Shaping a nanobody to a group II intron maturase domain

A tryptophan in a loop, next to helices rich in arginine and lysine, marks this site on a group II intron maturase-specific domain-containing protein. The binder was a nanobody with a highly acidic CDR3. All structures and outcomes here were computed, and none was tested at the bench.

Target sequence: MCEASYCKDINRQELYPVTGFTFLGYEFRPRKAVDKYGRVYVNFSPAVSREALCMMRQTIRSWHIQLKCDKRLEDLSNMFNPVLRGWLNYYSRFHASAMKPIWLHMNAFLTRWLMRKYKHLAWHKTRARKVLGKLAASTSKAFVHWEIGYAPTAE

Starting nanobody: QVQLQESGGGLVQPGGSLRLSCAASGLTDGIDYMGWFRQAPGKEREFVAMIAVEDGSTDYADSVKGRFTISRDNGKNTVYLQMDSLKPEDTAVYYCAAALFDDDEDDEDNDDASWGQGTQVTVSS

Here is the predicted structure of the unmutated complex.
Amino acid sequence: MCEASYCKDINRQELYPVTGFTFLGYEFRPRKAVDKYGRVYVNFSPAVSREALCMMRQTIRSWHIQLKCDKRLEDLSNMFNPVLRGWLNYYSRFHASAMKPIWLHMNAFLTRWLMRKYKHLAWHKTRARKVLGKLAASTSKAFVHWEIGYAPTAE
Amino acid sequence: QVQLQESGGGLVQPGGSLRLSCAASGLTDGIDYMGWFRQAPGKEREFVAMIAVEDGSTDYADSVKGRFTISRDNGKNTVYLQMDSLKPEDTAVYYCAAALFDDDEDDEDNDDASWGQGTQVTVSS
Repeated sequence: MCEASYCKDINRQELYPVTGFTFLGYEFRPRKAVDKYGRVYVNFSPAVSREALCMMRQTIRSWHIQLKCDKRLEDLSNMFNPVLRGWLNYYSRFHASAMKPIWLHMNAFLTRWLMRKYKHLAWHKTRARKVLGKLAASTSKAFVHWEIGYAPTAE
Repeated sequence: QVQLQESGGGLVQPGGSLRLSCAASGLTDGIDYMGWFRQAPGKEREFVAMIAVEDGSTDYADSVKGRFTISRDNGKNTVYLQMDSLKPEDTAVYYCAAALFDDDEDDEDNDDASWGQGTQVTVSS
């Protein structure tokens, strides 16, 4: 179930009428595409649905990662990486970039975890993001989304 | 946006007590935890206390443990700092801080903590 406080954008209508449909967690709607000759056209192609994104955001929130101050990064990987891998395998079959919000959402919770775990990061989100970026660089296989290009950066 | 307003500062004798308040207003739904810092003249701002919104957990600087208590009023988004057994070295401007977490998918901005304007606490004979 998706409440407005967790998934504000689900209740916000697109600027244009929705003309697609949802099946098995995928949204099939007209999307701009470019053929091999550079011509823009419209086709019906699937991508992860807004409802599925909302469900996945709520699932990550339900893990309360930020409260697990006694855990190491490897512990969090062992606990949650199998779920993330399942989502990658299922929802990234088509238009995989549509999953980007989920990967960034997970990184945001890991940043929040660092801020709750370490005093010197608690009030410095920028510093915490950099620390997470360094962890991701040194343990790039800790989470599946890091392996596929959605690792936070240390910059 | 979150706005923080401190109150309750003043002049007090050594051994006395004060209670600081910090009222949060605006888009308060994203507050993860709130806390207090202080800055004495010529010194850097230092951590005093914090309280987490979700589970009520607290932390304190060693210099104030046992003398200061942080608490929160859920209904008003207000945080309090009860300061007992005050010492001259507690003299400082006290600042309220809020750490925000926004789980909106587009929130990749660089948001450090929100801060109040400060309230003066003076402990003197």

Residues are numbered sequentially along each chain, without an antibody numbering scheme. At the start, the target's W123 was surrounded by nanobody Y33, F37, A97, A99 and A113, while acidic nanobody side chains paired with target R61, R112, R116 and K119. All mutations were in the nanobody, and each variant was built on the best design so far and compared with it.

The first variant was Y33W+E108W+N110S. In CDR1, Y33 had packed against target R116, A122 and W123, while the two CDR3 residues only grazed the target. The predicted effect was negative. W33 kept those contacts and reached target M115, but nanobody D32 lost its salt bridge to R116. The larger ring may have disturbed its neighbours.

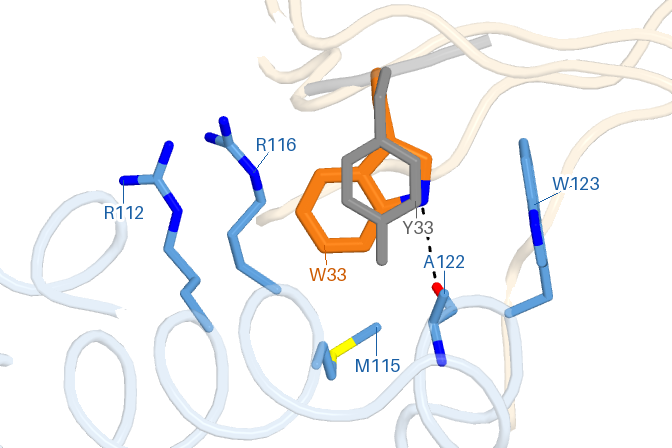
Y33W near target M115, R116, A122 and W123, with the old side chain in gray, the new one in orange and target residues in blue. Throughout, dashed lines are the polar contacts of just the one model drawn; the text counts only contacts that most of the models share.

A97L+L100G+D112G altered CDR3, where A97 touched target W123, the L100 backbone hydrogen-bonded to K125, and D112 bonded to K125 and T126. A large predicted loss followed, and the nanobody could not be placed reliably. Leucine may have crowded the tryptophan, or the glycines may have loosened the loop.

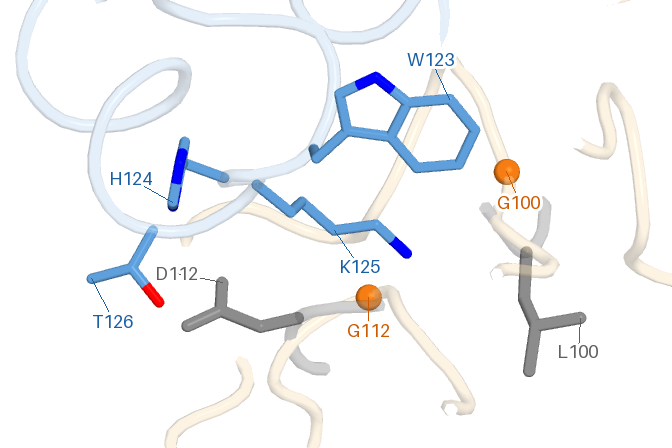
D112G and L100G, overlaid on the earlier pose, with target W123, H124, K125 and T126.

In F101E+E108T, the main contact at stake was the CDR3 phenylalanine lying against target A108, F109 and R112. The predicted effect was strongly negative, leaving the binding mode uncertain. Glutamate might seem a natural partner for R112, but it probably could not replace a ring on this largely nonpolar patch.

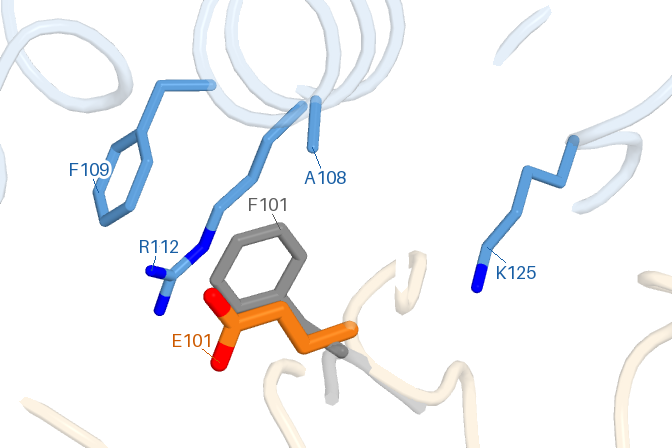
F101E, overlaid on the earlier pose, with target A108, F109 and R112.

D103N+A113S changed an aspartate paired with target R61 and an alanine touching W123. This gave a large predicted loss and no dependable pose. Removing the charge or placing a hydroxyl beside the tryptophan could each have been responsible.

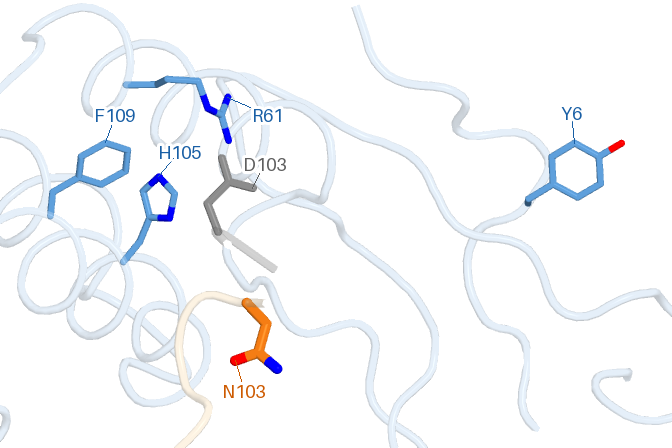
D103N with target R61, H105 and F109.

D104Y+N110K+D112G replaced two residues at the fringe of the interface, along with D112 and its hydrogen bonds to target K125 and T126. The predicted loss was large. Y104 found new contacts along target S5 to K8, but G112 gave up its bonds and K110 brought positive charge near K125 and R129. Shedding acids against so basic a surface was plausibly costly.

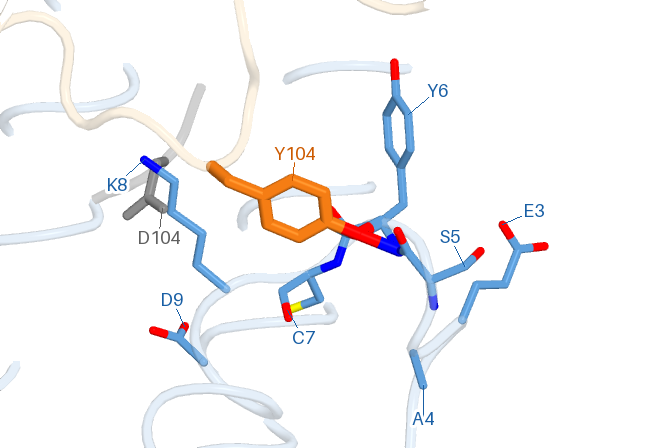
D104Y with the target segment from E3 to D9.

Next came M34F+A52E, at a CDR1 residue that brushed target W123 and a CDR2 residue that brushed R116. The predicted effect was strongly negative. E52 formed a salt bridge with R116, but nanobody D55 lost its own, so the arginine merely changed partners. F34 gained no contact and may have strained the nanobody's core.

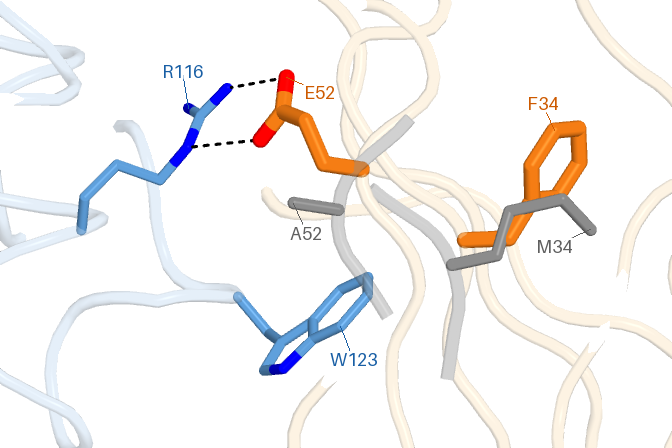
A52E and M34F with target R116 and W123.

F101Y+D109S+A113E involved the ring on target F109, a residue whose backbone bonded to R129, and the alanine beside W123. The result was a large predicted loss, with no trustworthy placement. A charge against the tryptophan is a likely culprit, although the tyrosine's hydroxyl or the missing aspartate may also have mattered.

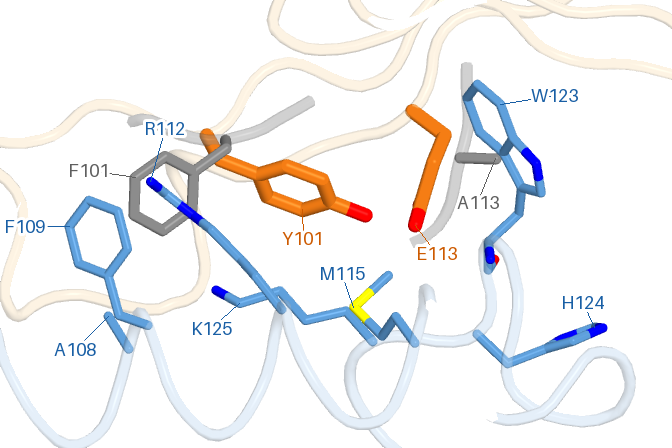
F101Y and A113E with target A108, F109, R112 and W123.

E54Y+F101D+D112Q changed the CDR2 glutamate bonded to target H64 and Q66, together with F101 and D112 and their contacts around F109 and T126. Again the predicted loss was large and the pose unresolved. As in F101E, an acid stood in for the ring, though two other acids were removed as well.

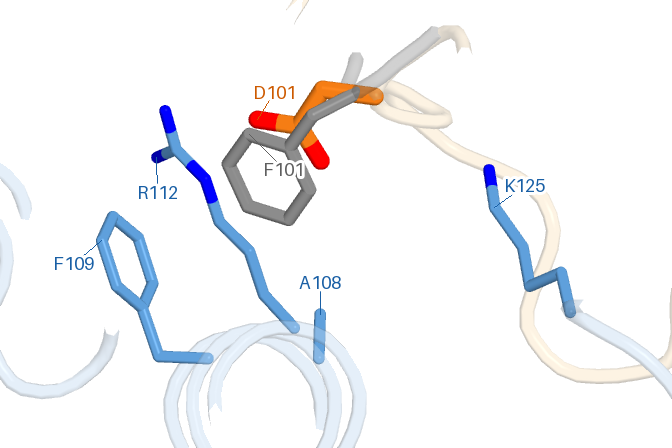
F101D, overlaid on the earlier pose, with target A108, F109 and R112.

G35D+A113T placed new side chains near target W123, which G35 had skimmed and A113 had packed against. The predicted effect was strongly negative, and no convincing complex emerged. Polar groups, especially a buried aspartate, probably suited the tryptophan's surroundings poorly. The starting nanobody was still the best design so far.

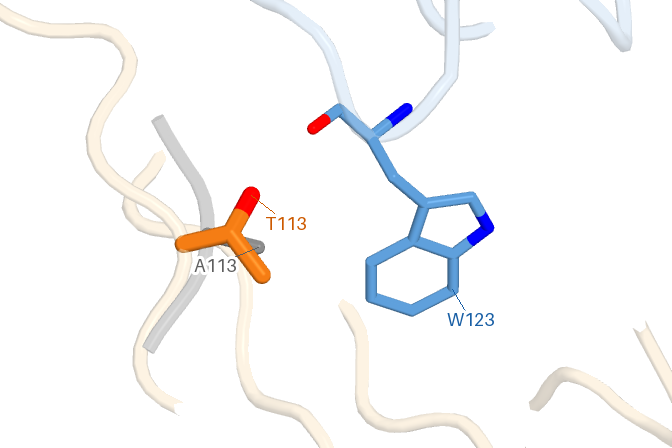
A113T, overlaid on the earlier pose, with target W123.

S57R+A99Y replaced a CDR2 serine hydrogen-bonded to target R116 and a CDR3 alanine touching W123. The predicted effect was positive, and both mutations were carried forward. Y99 packed against target M115 as well as W123, nanobody R57 reached target C69, and the hydrogen bond from Y33 moved from the backbone of A122 to that of W123. The tyrosine may have filled space that alanine left empty.

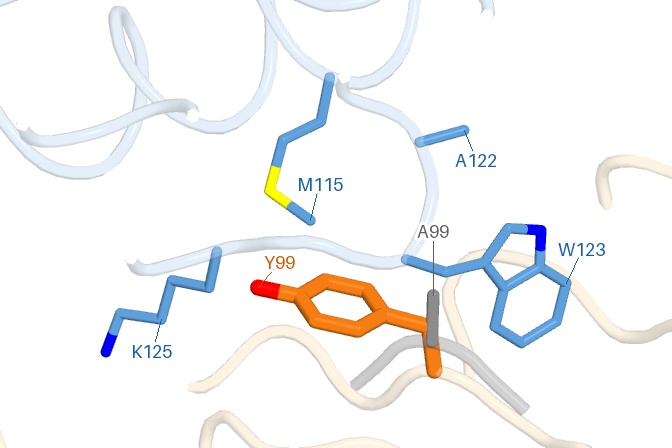
A99Y with target M115, A122 and W123.

On that background came A52W+D103E+D106Y. A52 had lightly touched target R116, D103 had rested on H105 and F109, and D106 had no lasting contact. A predicted gain made this the best design so far. W52 lay against R116, the longer E103 formed a salt bridge with R61 while retaining the packing, and Y106 spread over target residues including A108, T111 and R129. Unlike glutamate at position 52, tryptophan could cover the arginine without competing for its charge, though the gain cannot be assigned to one mutation.

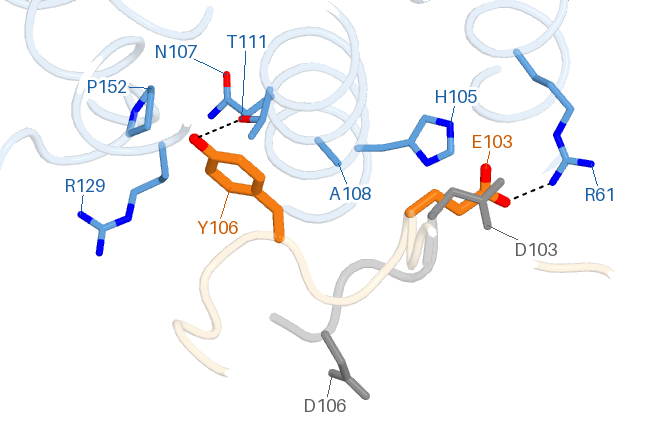
D103E and D106Y with target R61, H105, A108, T111 and R129.

D112N+A113V followed. By then D112 had no consistent partner, while A113 still touched target W123. The predicted effect was positive, and both were retained. V113 packed on W123, N112 grazed K125, and the backbone of nanobody E103 bonded to H105. Valine resembles threonine in shape but lacks its hydroxyl, so the variants containing serine, glutamate, threonine and valine here together suggest a preference for nonpolar side chains.

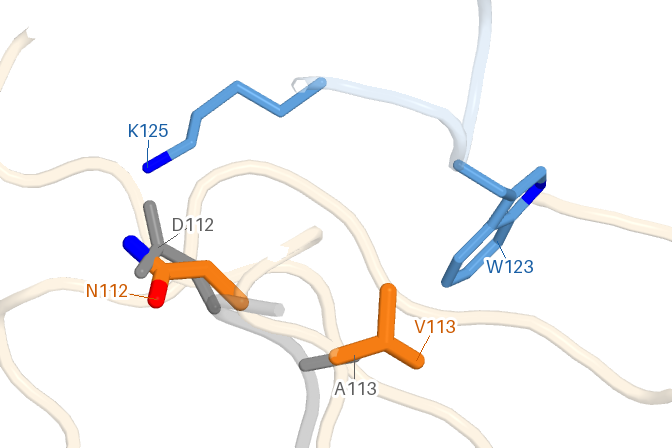
A113V and D112N with target W123 and K125.

F101W+E108I enlarged the ring on target A108, F109 and R112 and replaced a glutamate that skimmed T126. The outcome was a predicted loss. W101 reached T111, M115 and K125 but left F109, and salt bridges from nanobody E54 to target R112 and from D104 to target R57 disappeared. The bigger ring may have shifted the fit.

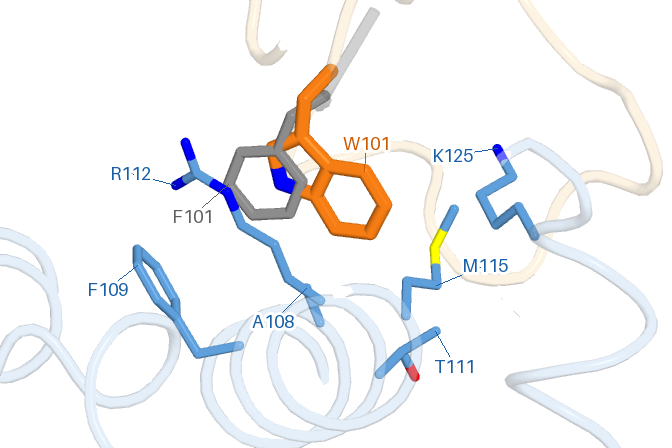
F101W with target A108, F109, T111, R112 and M115.

Y33L+F101Q+D102G changed the tyrosine bonded to the backbone of target W123, the phenylalanine on F109, and an aspartate marginally touching A108. The predicted effect was negative. L33 packed on A122 and W123 but could not make the hydrogen bond, Q101 kept only R112, and nanobody E103 slipped off H105. Losing the two rings probably outweighed the contacts gained in CDR2.

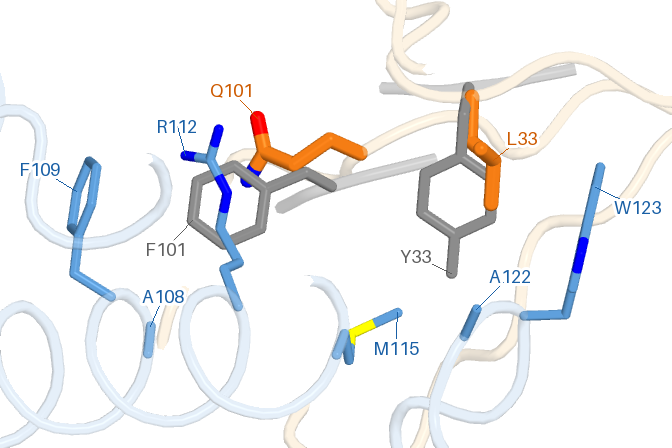
F101Q and Y33L with target A108, F109, R112, A122 and W123.

R57T+D104Q replaced nanobody R57, now bonded to the backbone of target R116 but close to its like charge, and D104, which paired with the target's own R57. The predicted effect was neutral, and the mutations were not kept. T57 hydrogen-bonded to R116, while Q104 had no stable contact. Relief of repulsion may have offset the lost salt bridge, or neither position mattered much.

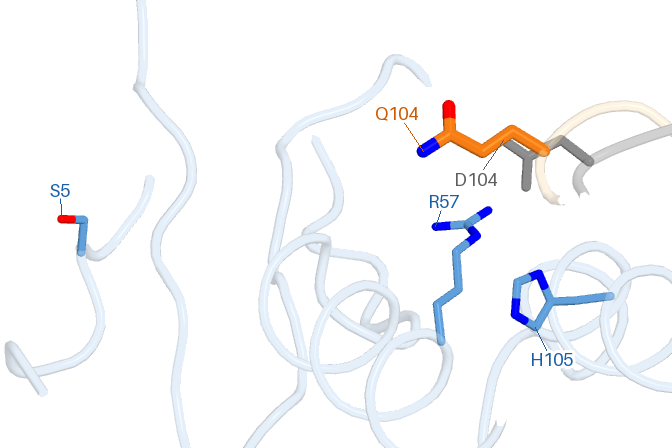
D104Q with target S5, R57 and H105.

The best design overall carried A52W+S57R+A99Y+D103E+D106Y+D112N+A113V, a large predicted gain over the start, with a confidently modelled interface. In this model Y106 lay against target L104, so its exact placement is uncertain.

Final nanobody: QVQLQESGGGLVQPGGSLRLSCAASGLTDGIDYMGWFRQAPGKEREFVAMIWVEDGRTDYADSVKGRFTISRDNGKNTVYLQMDSLKPEDTAVYYCAAYLFDEDEYDEDNDNVSWGQGTQVTVSS

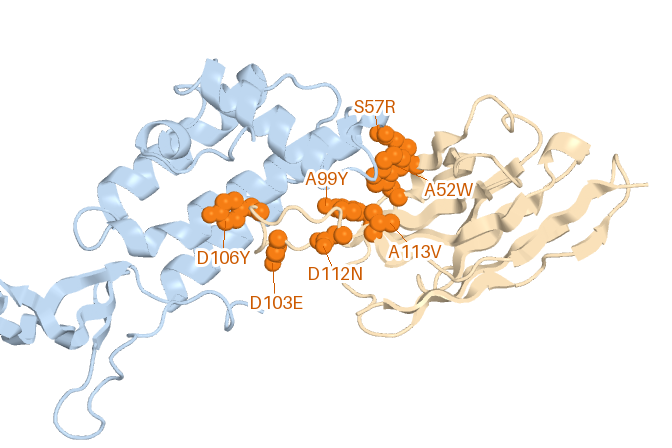
The final complex, with the target in pale blue, the nanobody in pale orange and the mutated side chains as orange spheres.

Although no mutation was tested alone, the predictions favor enclosing target W123 in aromatic and nonpolar side chains: nanobody Y33, F37, M50, A97, Y99 and V113. They favor phenylalanine at 101, against target A108, F109 and R112, since every variant replacing it fared worse. Around these contacts, they favor a tryptophan at 52 against R116 and acids facing the basic residues, with D32, E54 and D55 at R112 and R116, D59 at K119, E103 at R61 and D109 at R129. They argue against polar or charged side chains at 35 and 113, an extra acid competing for R116, and new contacts gained at the expense of established salt bridges.